The target is a bacterial periplasmic heavy metal sensor, possibly just one domain of it.

Target sequence: MVKALALGLAFGLVAAGGARAEGKPPHPGPEMPGKGVGPEEEANVLAFLRENAPEMAHHLEGAKRDNPEEFRKRVSELAMMVRTPDMREVFVKNFSADQKVRKAMEGVRRAEGTEKERLSKDLEAALGEQFEAKLAKQELQVKKMTEELGKLKTRIEQRRAKKAELVKRRLAEMTGEGEGWDW

Starting minibinder: MSEEEIAIQVIDAALEKLMKRAPPLDTPESEEKFDKLFDALFFFVMRVSNGDTGGALEDLKKALA

Predicted complex (target, then binder):
């Protein structure tokens, strides 16, 4: 479970090329080193993990010394995953479901006979819960992405309308059709 | 072309790939791969929305390859 949860977050983060930092991103404000989270947000993410996913917190704290680039990227991505209360809720549900599966698997591995059959039913139920928790997380992520896409499209429409208005204004000024022209 | 227009095209292309290449749910490896690609897309969208487009595009490209 700890390995699977860390690998799940690490795979989504590291396998996506997170371990290879690229050049500086274009952004509207002053250039920020690594474009990661600040110390306060980092502390908030770690505090949340200590309370709700302590093995994950322990793993990340160890990585801070051993692989600081990976640590910064993982903390930044976790901050995005737990930014809002609804995202925090699905995060905790997923971690809890993963723990239940891990415990059930260990029980089945140790058991024999009728006890193994009973524990296998518990494992099947835990896997069902894990699948449902994963779906709930993904449904919420789709909702969040759809909202952000809408904002991006609106910004583009606003920029196009503003550009068209500025061009019309300049044309009116050059041809004498604008008010306040002349003089 | 603006960075925002490029980002929308990349997101649309990534969603199309995920929809067409959705792995079957019959192996843990295929489910894990799908989940990692899904998370990578989520992070890309969130970073682009916040004006952080630098390494986000490269990270998404690697996840989709």
């Amino acid at each position: 479970m700890v390995k699977a949860l860390a690998l799940g977050l690490a795979f989504g983060l590291v396998a996506a090329g997170g371990a290879r930092a690229e050049g500086k991103p274009p952004h509207p404000g002053p250039e920020m080193p690594g474009k990661g989270v600040g110390p306060e947000e980092e502390a908030n993410v770690l505090a949340f993990l200590r309370e709700n996913a302590p093995e994950m917190a322990h793993h990340l704290e160890g990585a801070k010394r051993d692989n600081p680039e990976e640590f910064r990227k993982r903390v930044s991505e976790l901050a995005m995953m737990v930014r809002t209360p609804d995202m925090r809720e699905v995060f905790v549900k997923n971690f809890s479901a993963d723990q239940k599966v891990r415990k059930a698997m260990e029980g089945v591995r140790r058991a024999e006979g009728t006890e193994k059959e009973r524990l296998s039913k518990d494992l099947e139920a835990a896997l069902g819960e894990q699948f449902e928790a994963k779906l709930a997380k993904q449904e919420l992520q789709v909702k969040k992405m759809t909202e952000e896409l809408g904002k991006l499209k609106t910004r583009i429409e606003q920029r196009r309308a503003k550009k068209a208005e500025l061009v019309k204004r300049r044309l009116a000024e050059m041809t004498g059709e604008g008010e306040g022209w002349d003089w | 072309m603006s960075e925002e227009e490029i980002a929308i095209q990349v997101i649309d292309a990534a969603l199309e790939k995920l929809m067409k290449r959705a792995p079957p749910l019959d192996t843990p490896e295929s489910e894990e791969k799908f989940d990692k690609l899904f998370d990578a897309l989520f992070f890309f969208v969130m970073r682009v929305s916040n004006g952080d487009t630098g390494g986000a595009l490269e990270d998404l490209k690697k996840a989709l390859a």

Every structure here is computed, and every verdict on binding comes from scoring those predicted interfaces, not from measurement.

Q: What does F34Y's new hydroxyl bring to the binder along with two added acids, in F34->Y + N50->E + G55->E?

A: A predicted gain, and this design becomes the baseline. Binder N50 only grazed target R83, whereas E50 forms a salt bridge with it. E55 reaches target K35 for another, where glycine had no steady contact. Y34, like the phenylalanine before it, hardly touches target Q138.

The binder also shifts, and its first helix gains a salt bridge from D12 to target K153, plus packing of L15 on target M145 and M19 on target V142. Pairing acids with the target's basic residues plausibly helps, but no single replacement can take the credit.

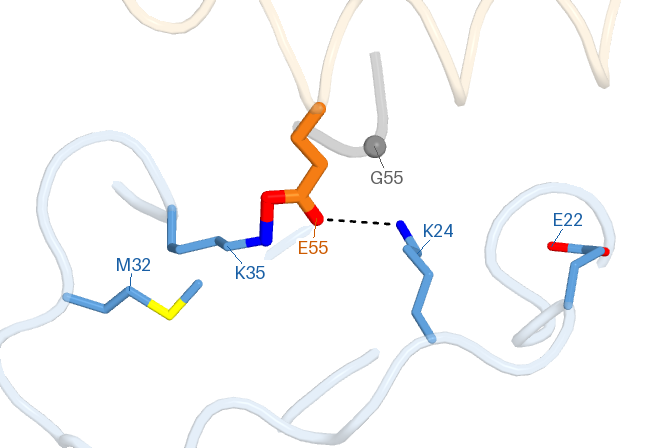
G55->E near target K35, with the old side chain in gray, the new one in orange and target residues in blue. Each close-up shows one of several predicted models, with close polar atoms joined by dashes; the discussion ignores those that don't recur across predictions.

Q: How does the binder respond to E32->L?

A: Predicted binding is essentially unchanged, and the baseline stays. Neither glutamate nor leucine holds a steady target contact here, so the new hydrophobic side chain seems to have nothing to work with.

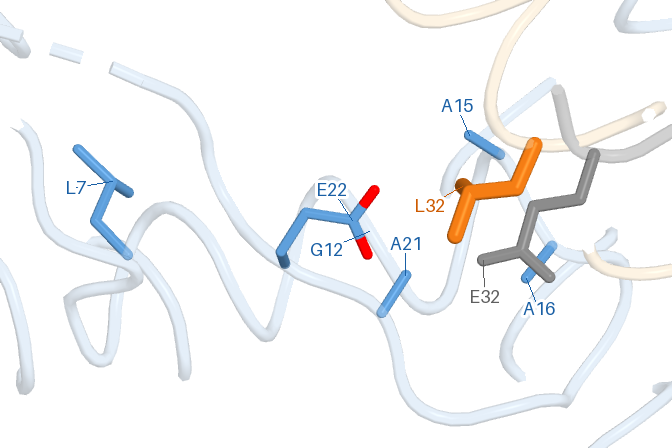
E32->L, with target L7, A15, A16 and E22 among the residues drawn.

Q: What comes of E5->N + S49->K + D52->I?

A: The design is inferior by the score and is set aside. Binder E5 packed on target I156 and paired with target R160; the shorter, neutral asparagine merely brushes I156. K49 turns serine's hydrogen bond to target E148 into a salt bridge, while I52 gives up a faint touch on target G34. The pose moves, and the binder's D12 bridge and L15 packing disappear. One new charge pair apparently cannot cover these losses.

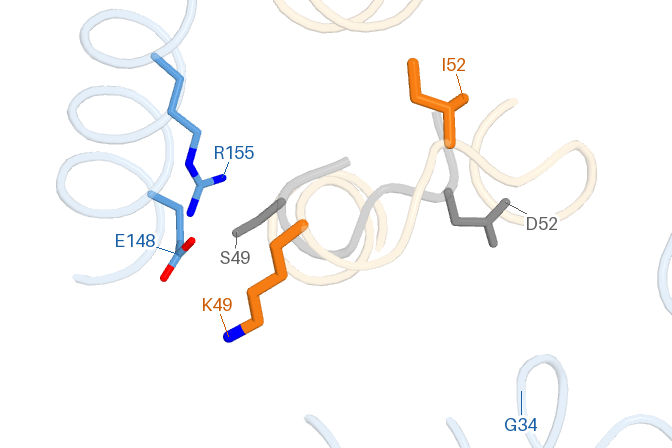
S49->K and D52->I with target G34, E148 and R155.

Q: What happens with I8->L + R21->L + E55->S?

A: The score is about level, so the baseline stands. Binder L8 keeps target L152 and K153 but trades L149 for I156. Position 21 has no steady contact either way, and S55 loses the bridge to target K35. The binder shifts and also drops the contacts made by D12, L15 and M19. The contacts do not explain why this costs so little.

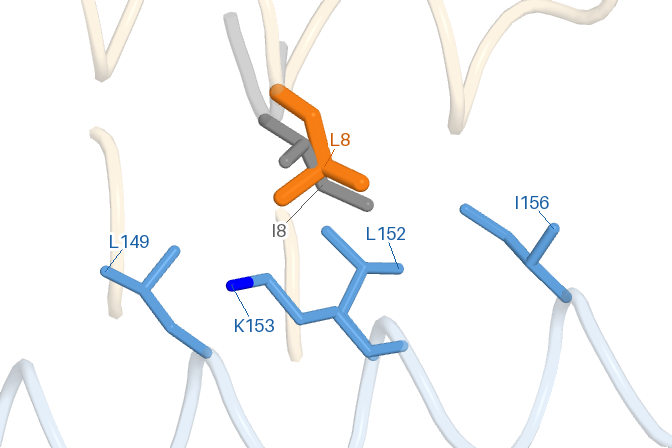
I8->L beside target L149, L152, K153 and I156.

Q: How does E5->Q + E50->W fare?

A: It is predicted to weaken binding and is not kept. Two salt bridges go as the pose shifts: binder Q5 only skims target I156 and R160, and W50 lies against target M80 instead of pairing with R83. The extra hydrophobic contact seems a poor exchange for two well-placed charges.

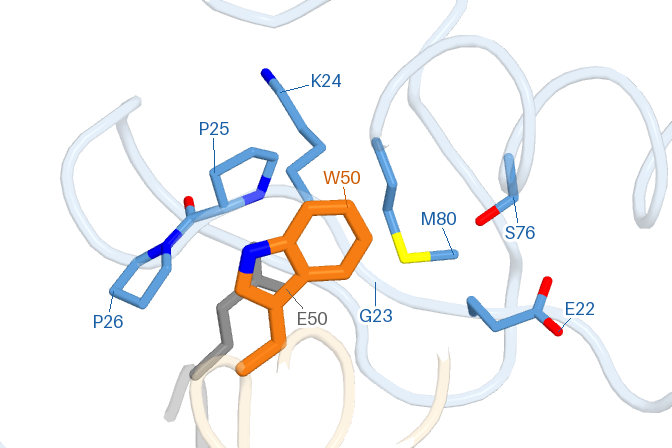
E50->W with target residues including P25, P26, S76 and M80.

Q: What does reversing a charge in the binder's loop, D52->R, do?

A: This step is superior by the score and gives the new baseline. Aspartate scarcely reached target G34. Arginine packs against it and hydrogen bonds to its backbone, although binder S49 loses its hydrogen bond to target E148. Glycine offers no side chain to grip, so a long hydrogen bond donor is a sensible partner. The gain belongs to this replacement alone, and reach is a likely reason.

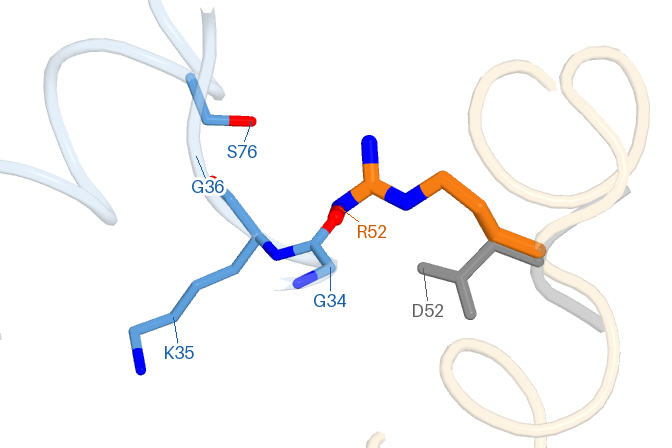
D52->R with target G34, K35, G36 and S76.

Q: Where does E4->F + L15->I + E55->A lead?

A: To a large predicted loss, leaving the baseline in place. Binder F4 packs on target L152 and I156 but cannot make glutamate's salt bridge to R159. I15, branched close to the backbone, loses leucine's contact with target M145. A55 has no steady contact, though E55 was by now only grazing the target loop. The pose shifts and binder S49 regains its hydrogen bond. The lost anchors on the first helix are the likeliest cause.

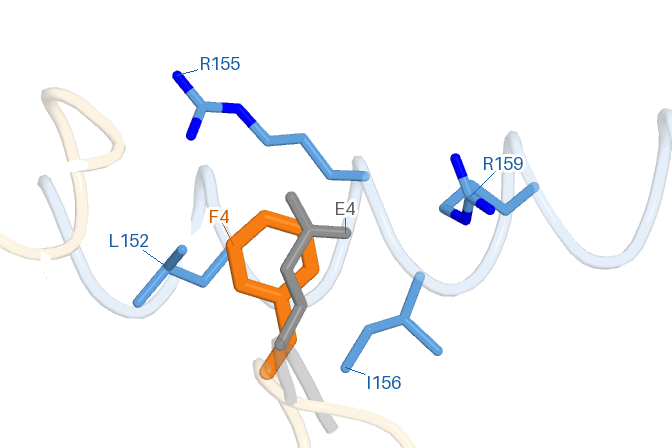
E4->F near target L152, R155, I156 and R159.

Q: What about E5->Q + M46->W?

A: The pair is inferior by the score and is dropped. Binder Q5 again lacks the bridge to target R160. W46 keeps methionine's contacts with target M80 and E148 while exchanging K144 for R83. Every step that has neutralized E5 has lost ground, which suggests its charge matters, though the tryptophan may share the blame.

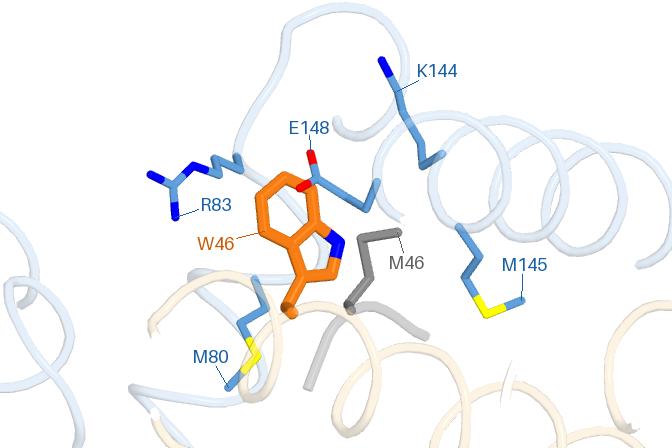
M46->W among target M80, R83, K144, M145 and E148.

Q: What does I8->L do on its own?

A: It is predicted to weaken binding, so isoleucine stays. Binder L8 retains target L149, L152 and K153 and even adds I156, while binder E4 picks up L152. Farther along the helix, however, D12 loses target K153 and M19 loses target V142. Leucine's different branching may change how the whole helix sits, although a similar disturbance cost little in the earlier combination.

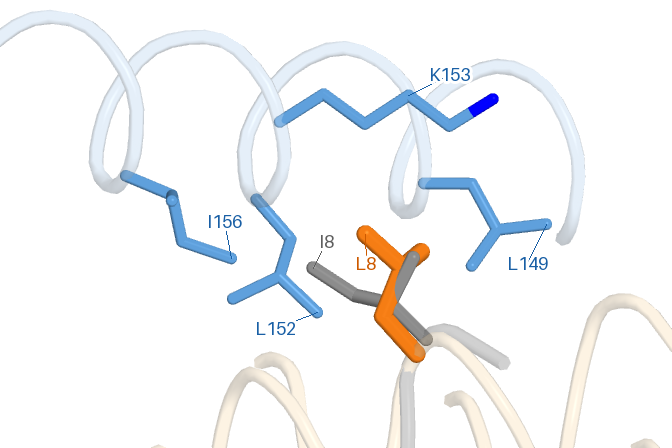
I8->L with target L149, L152, K153 and I156.

Q: What follows from F38->L + F43->Y on the binder's second helix?

A: A predicted gain, and both replacements enter the baseline. Binder L38 keeps target Q138 and V142 and contacts M145 in place of Q141. Y43 covers the same target residues as phenylalanine did: E77, M80 and M81. Nearby, binder Y34 settles onto target Q138, binder D35 switches its bridge from target K134 to K137, and binder M46 lets go of target K144. The smaller leucine may let the helices nest better, but this step cannot separate the two replacements.

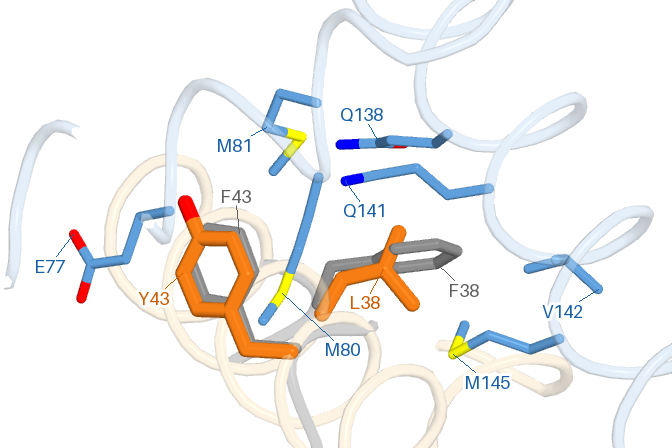
F38->L and F43->Y with target E77, M80, M81, Q138, Q141, V142 and M145.

Q: How does P28->Y + L38->F compare with that baseline?

A: It is inferior by the score and is not carried forward. Binder Y28 makes only a glancing contact with target Q130, where proline had none. F38 holds target Q138 and V142 but misses M145 in the shifted pose. This fits a preference for leucine at 38, though removing the proline could matter too.

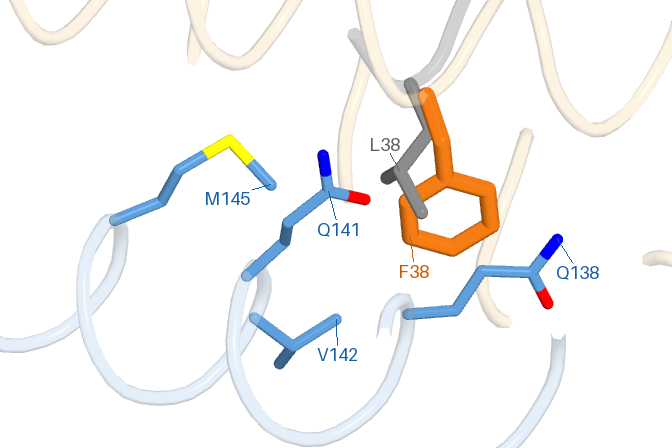
L38->F beside target Q138, Q141, V142 and M145.

Q: What is the effect of I11->L + L15->A + R52->Q?

A: Predicted binding weakens sharply, and the baseline remains. Binder L11 still packs on target L149, and Q52 packs on target G34, which arginine only brushed in the current baseline. A15, however, is too short to reach target M145. The binder moves, and its I8, D12 and M19 lose target L149, K153 and V142, respectively. Both steps that replace L15 fare very badly, hinting that it helps seat the first helix.

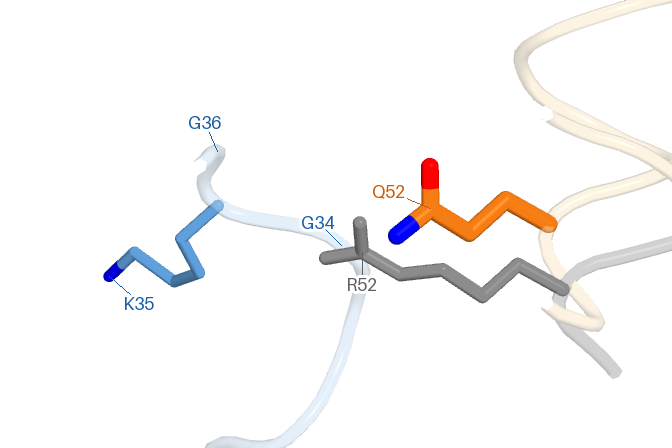
R52->Q with target G34, K35 and G36.

Q: And I8->L + P28->Y?

A: A predicted loss, so neither is adopted. Binder L8 lets go of target L149, and Y28 finds no steady partner. In the shifted pose, binder E4 gains target L152 and binder M46 gains target M145, but L38 loses that methionine and binder V45 loses target E148. Since I8->L was unfavorable alone, it may account for this result.

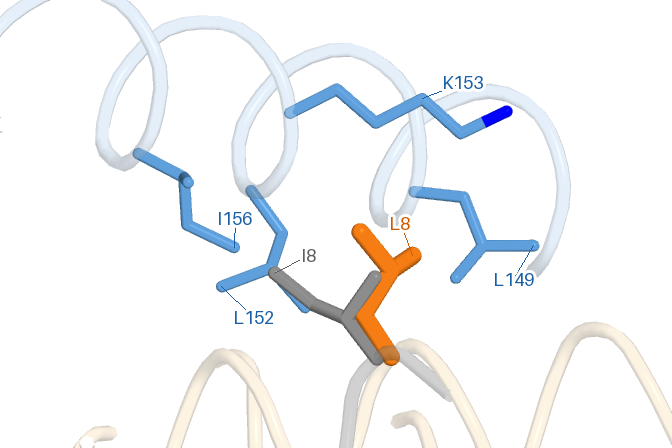
I8->L with target L149, L152, K153 and I156, the old binder laid onto the new pose.

Q: What does D12->Q + V45->F + S49->N produce?

A: A design far inferior by the score, which is discarded. Binder Q12 packs on target L149 instead of bridging to K153. F45 adds L149 to valine's contacts with target M145 and E148, while N49 hydrogen bonds to E148 and reaches target L152. These extra contacts come with a changed pose, so the larger side chains may be wedging the helices out of position just as a salt bridge is removed.

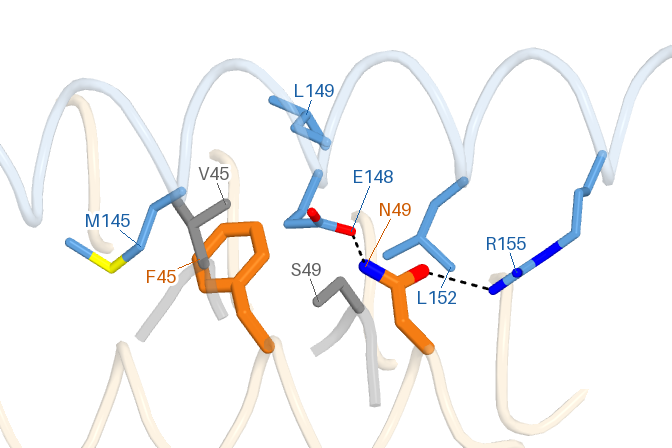
V45->F and S49->N with target M145, E148, L149, L152 and R155.

Q: What happens when Y43->F removes a hydroxyl?

A: Predicted binding holds about steady, and the baseline keeps tyrosine. Either ring packs on target E77, M80 and M81, although the pose shifts and binder D39 loses M81. The hydroxyl looks dispensable, which points to L38 as the more likely source of the earlier paired gain.

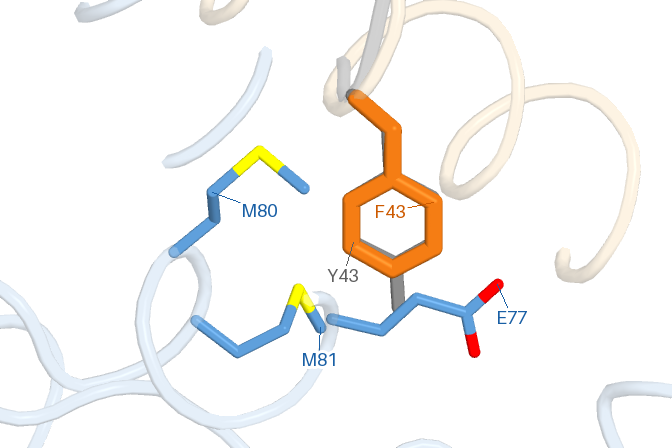
Y43->F with target E77, M80 and M81, the old binder laid onto the new pose.

Q: How does I6->Q + I11->F + L38->F turn out?

A: It is predicted to weaken binding, and the baseline is retained. Binder position 6 has no steady contact either way, and F11 packs on target L149 as isoleucine did. F38 keeps all of leucine's partners and adds target Q141. The binder shifts and gains a few contacts elsewhere, but I8, D12 and M19 lose target L149, K153 and V142. The bulkier rings may be displacing the first helix.

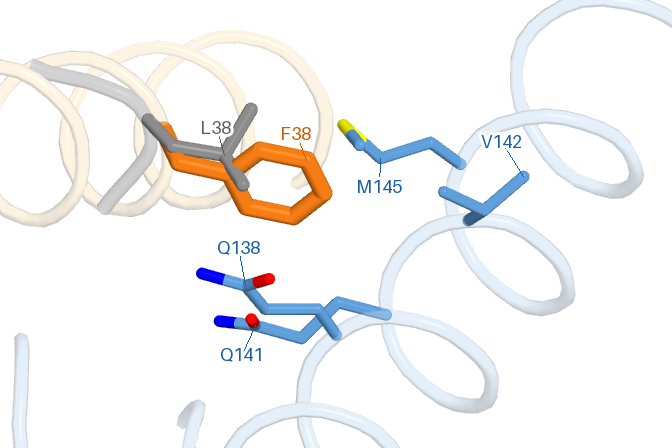
L38->F with target Q138, Q141, V142 and M145, the old binder laid onto the new pose.

Q: What results from E5->D + I11->Q + D12->E?

A: A large predicted loss, so none is kept. The pose shifts, yet binder D5 still bridges to target R160, E12 still bridges to target K153, and Q11 still touches target L149. The contacts alone do not explain the drop. A polar glutamine against leucine is one suspect, and the altered lengths of the two acids are another.

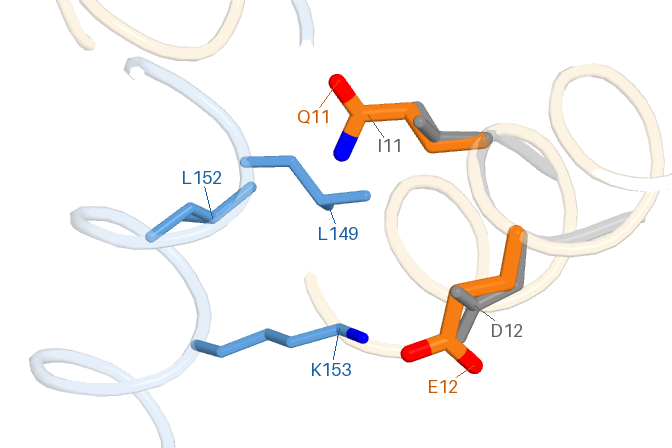
D12->E and I11->Q with target L149, L152 and K153, the old binder laid onto the new pose.

Q: What does E4->D + D12->N do?

A: It is inferior by the score, and the baseline stays. Binder D4 preserves the bridges to target R155 and R159 and adds packing on L152. Neutral N12 gives up target K153 and only grazes L149. As the pose moves, binder M19 and Y34 lose target V142 and Q138. The missing charge at 12 is a plausible cause, though it is not tested alone.

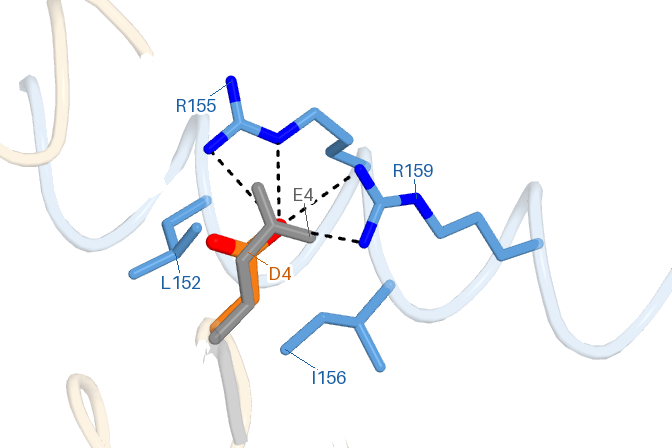
E4->D with target L152, R155, I156 and R159, the old binder laid onto the new pose.

The best design overall carries F34->Y + F38->L + F43->Y + N50->E + D52->R + G55->E. It is far superior to the start by the score, and its interface is predicted with confidence.

Final minibinder: MSEEEIAIQVIDAALEKLMKRAPPLDTPESEEKYDKLLDALFYFVMRVSEGRTGEALEDLKKALA

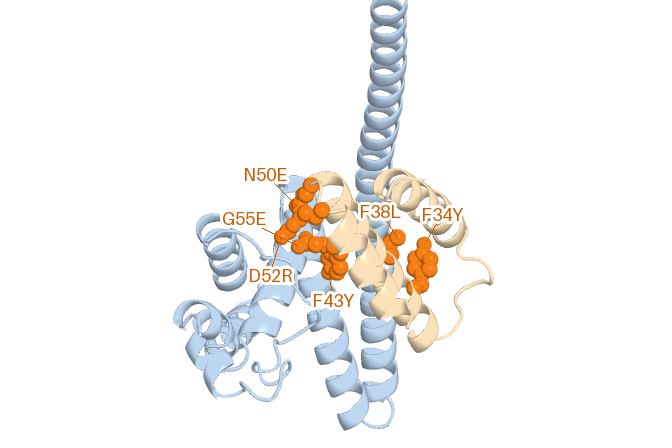
The final complex, with the target in pale blue, the binder in pale orange and side chains that differ from the start as orange spheres.

For this target, the predictions favor a closely fitted hydrophobic core bordered by acids. Binder I8, I11, L15 and M19 follow the target helix bearing V142, M145, L149 and L152, joined by binder L38, L41, V45 and V48. Aromatic rings at binder 42 and 43, together with M46, cover the patch around target M80 and M81, and either phenylalanine or tyrosine serves at 43.

Around that core, the favored charge pairs are binder E4 with target R155 and R159, E5 with R160, D12 with K153, D35 and D39 with K137, and E50 with R83. Arginine is preferred over aspartate at binder 52, beside the target's G34 loop, although its hydrogen bond there does not persist.

The predictions argue against swapping binder I8 for leucine. With less certainty, since these replacements came in groups, they also discourage neutralizing the acids at 4, 5, 12 and 50, replacing L15, making 11 polar, or putting bulky rings at 11, 38, 45 and 46. Extra local contacts are no guarantee of a predicted gain, especially when the first helix loses its grip.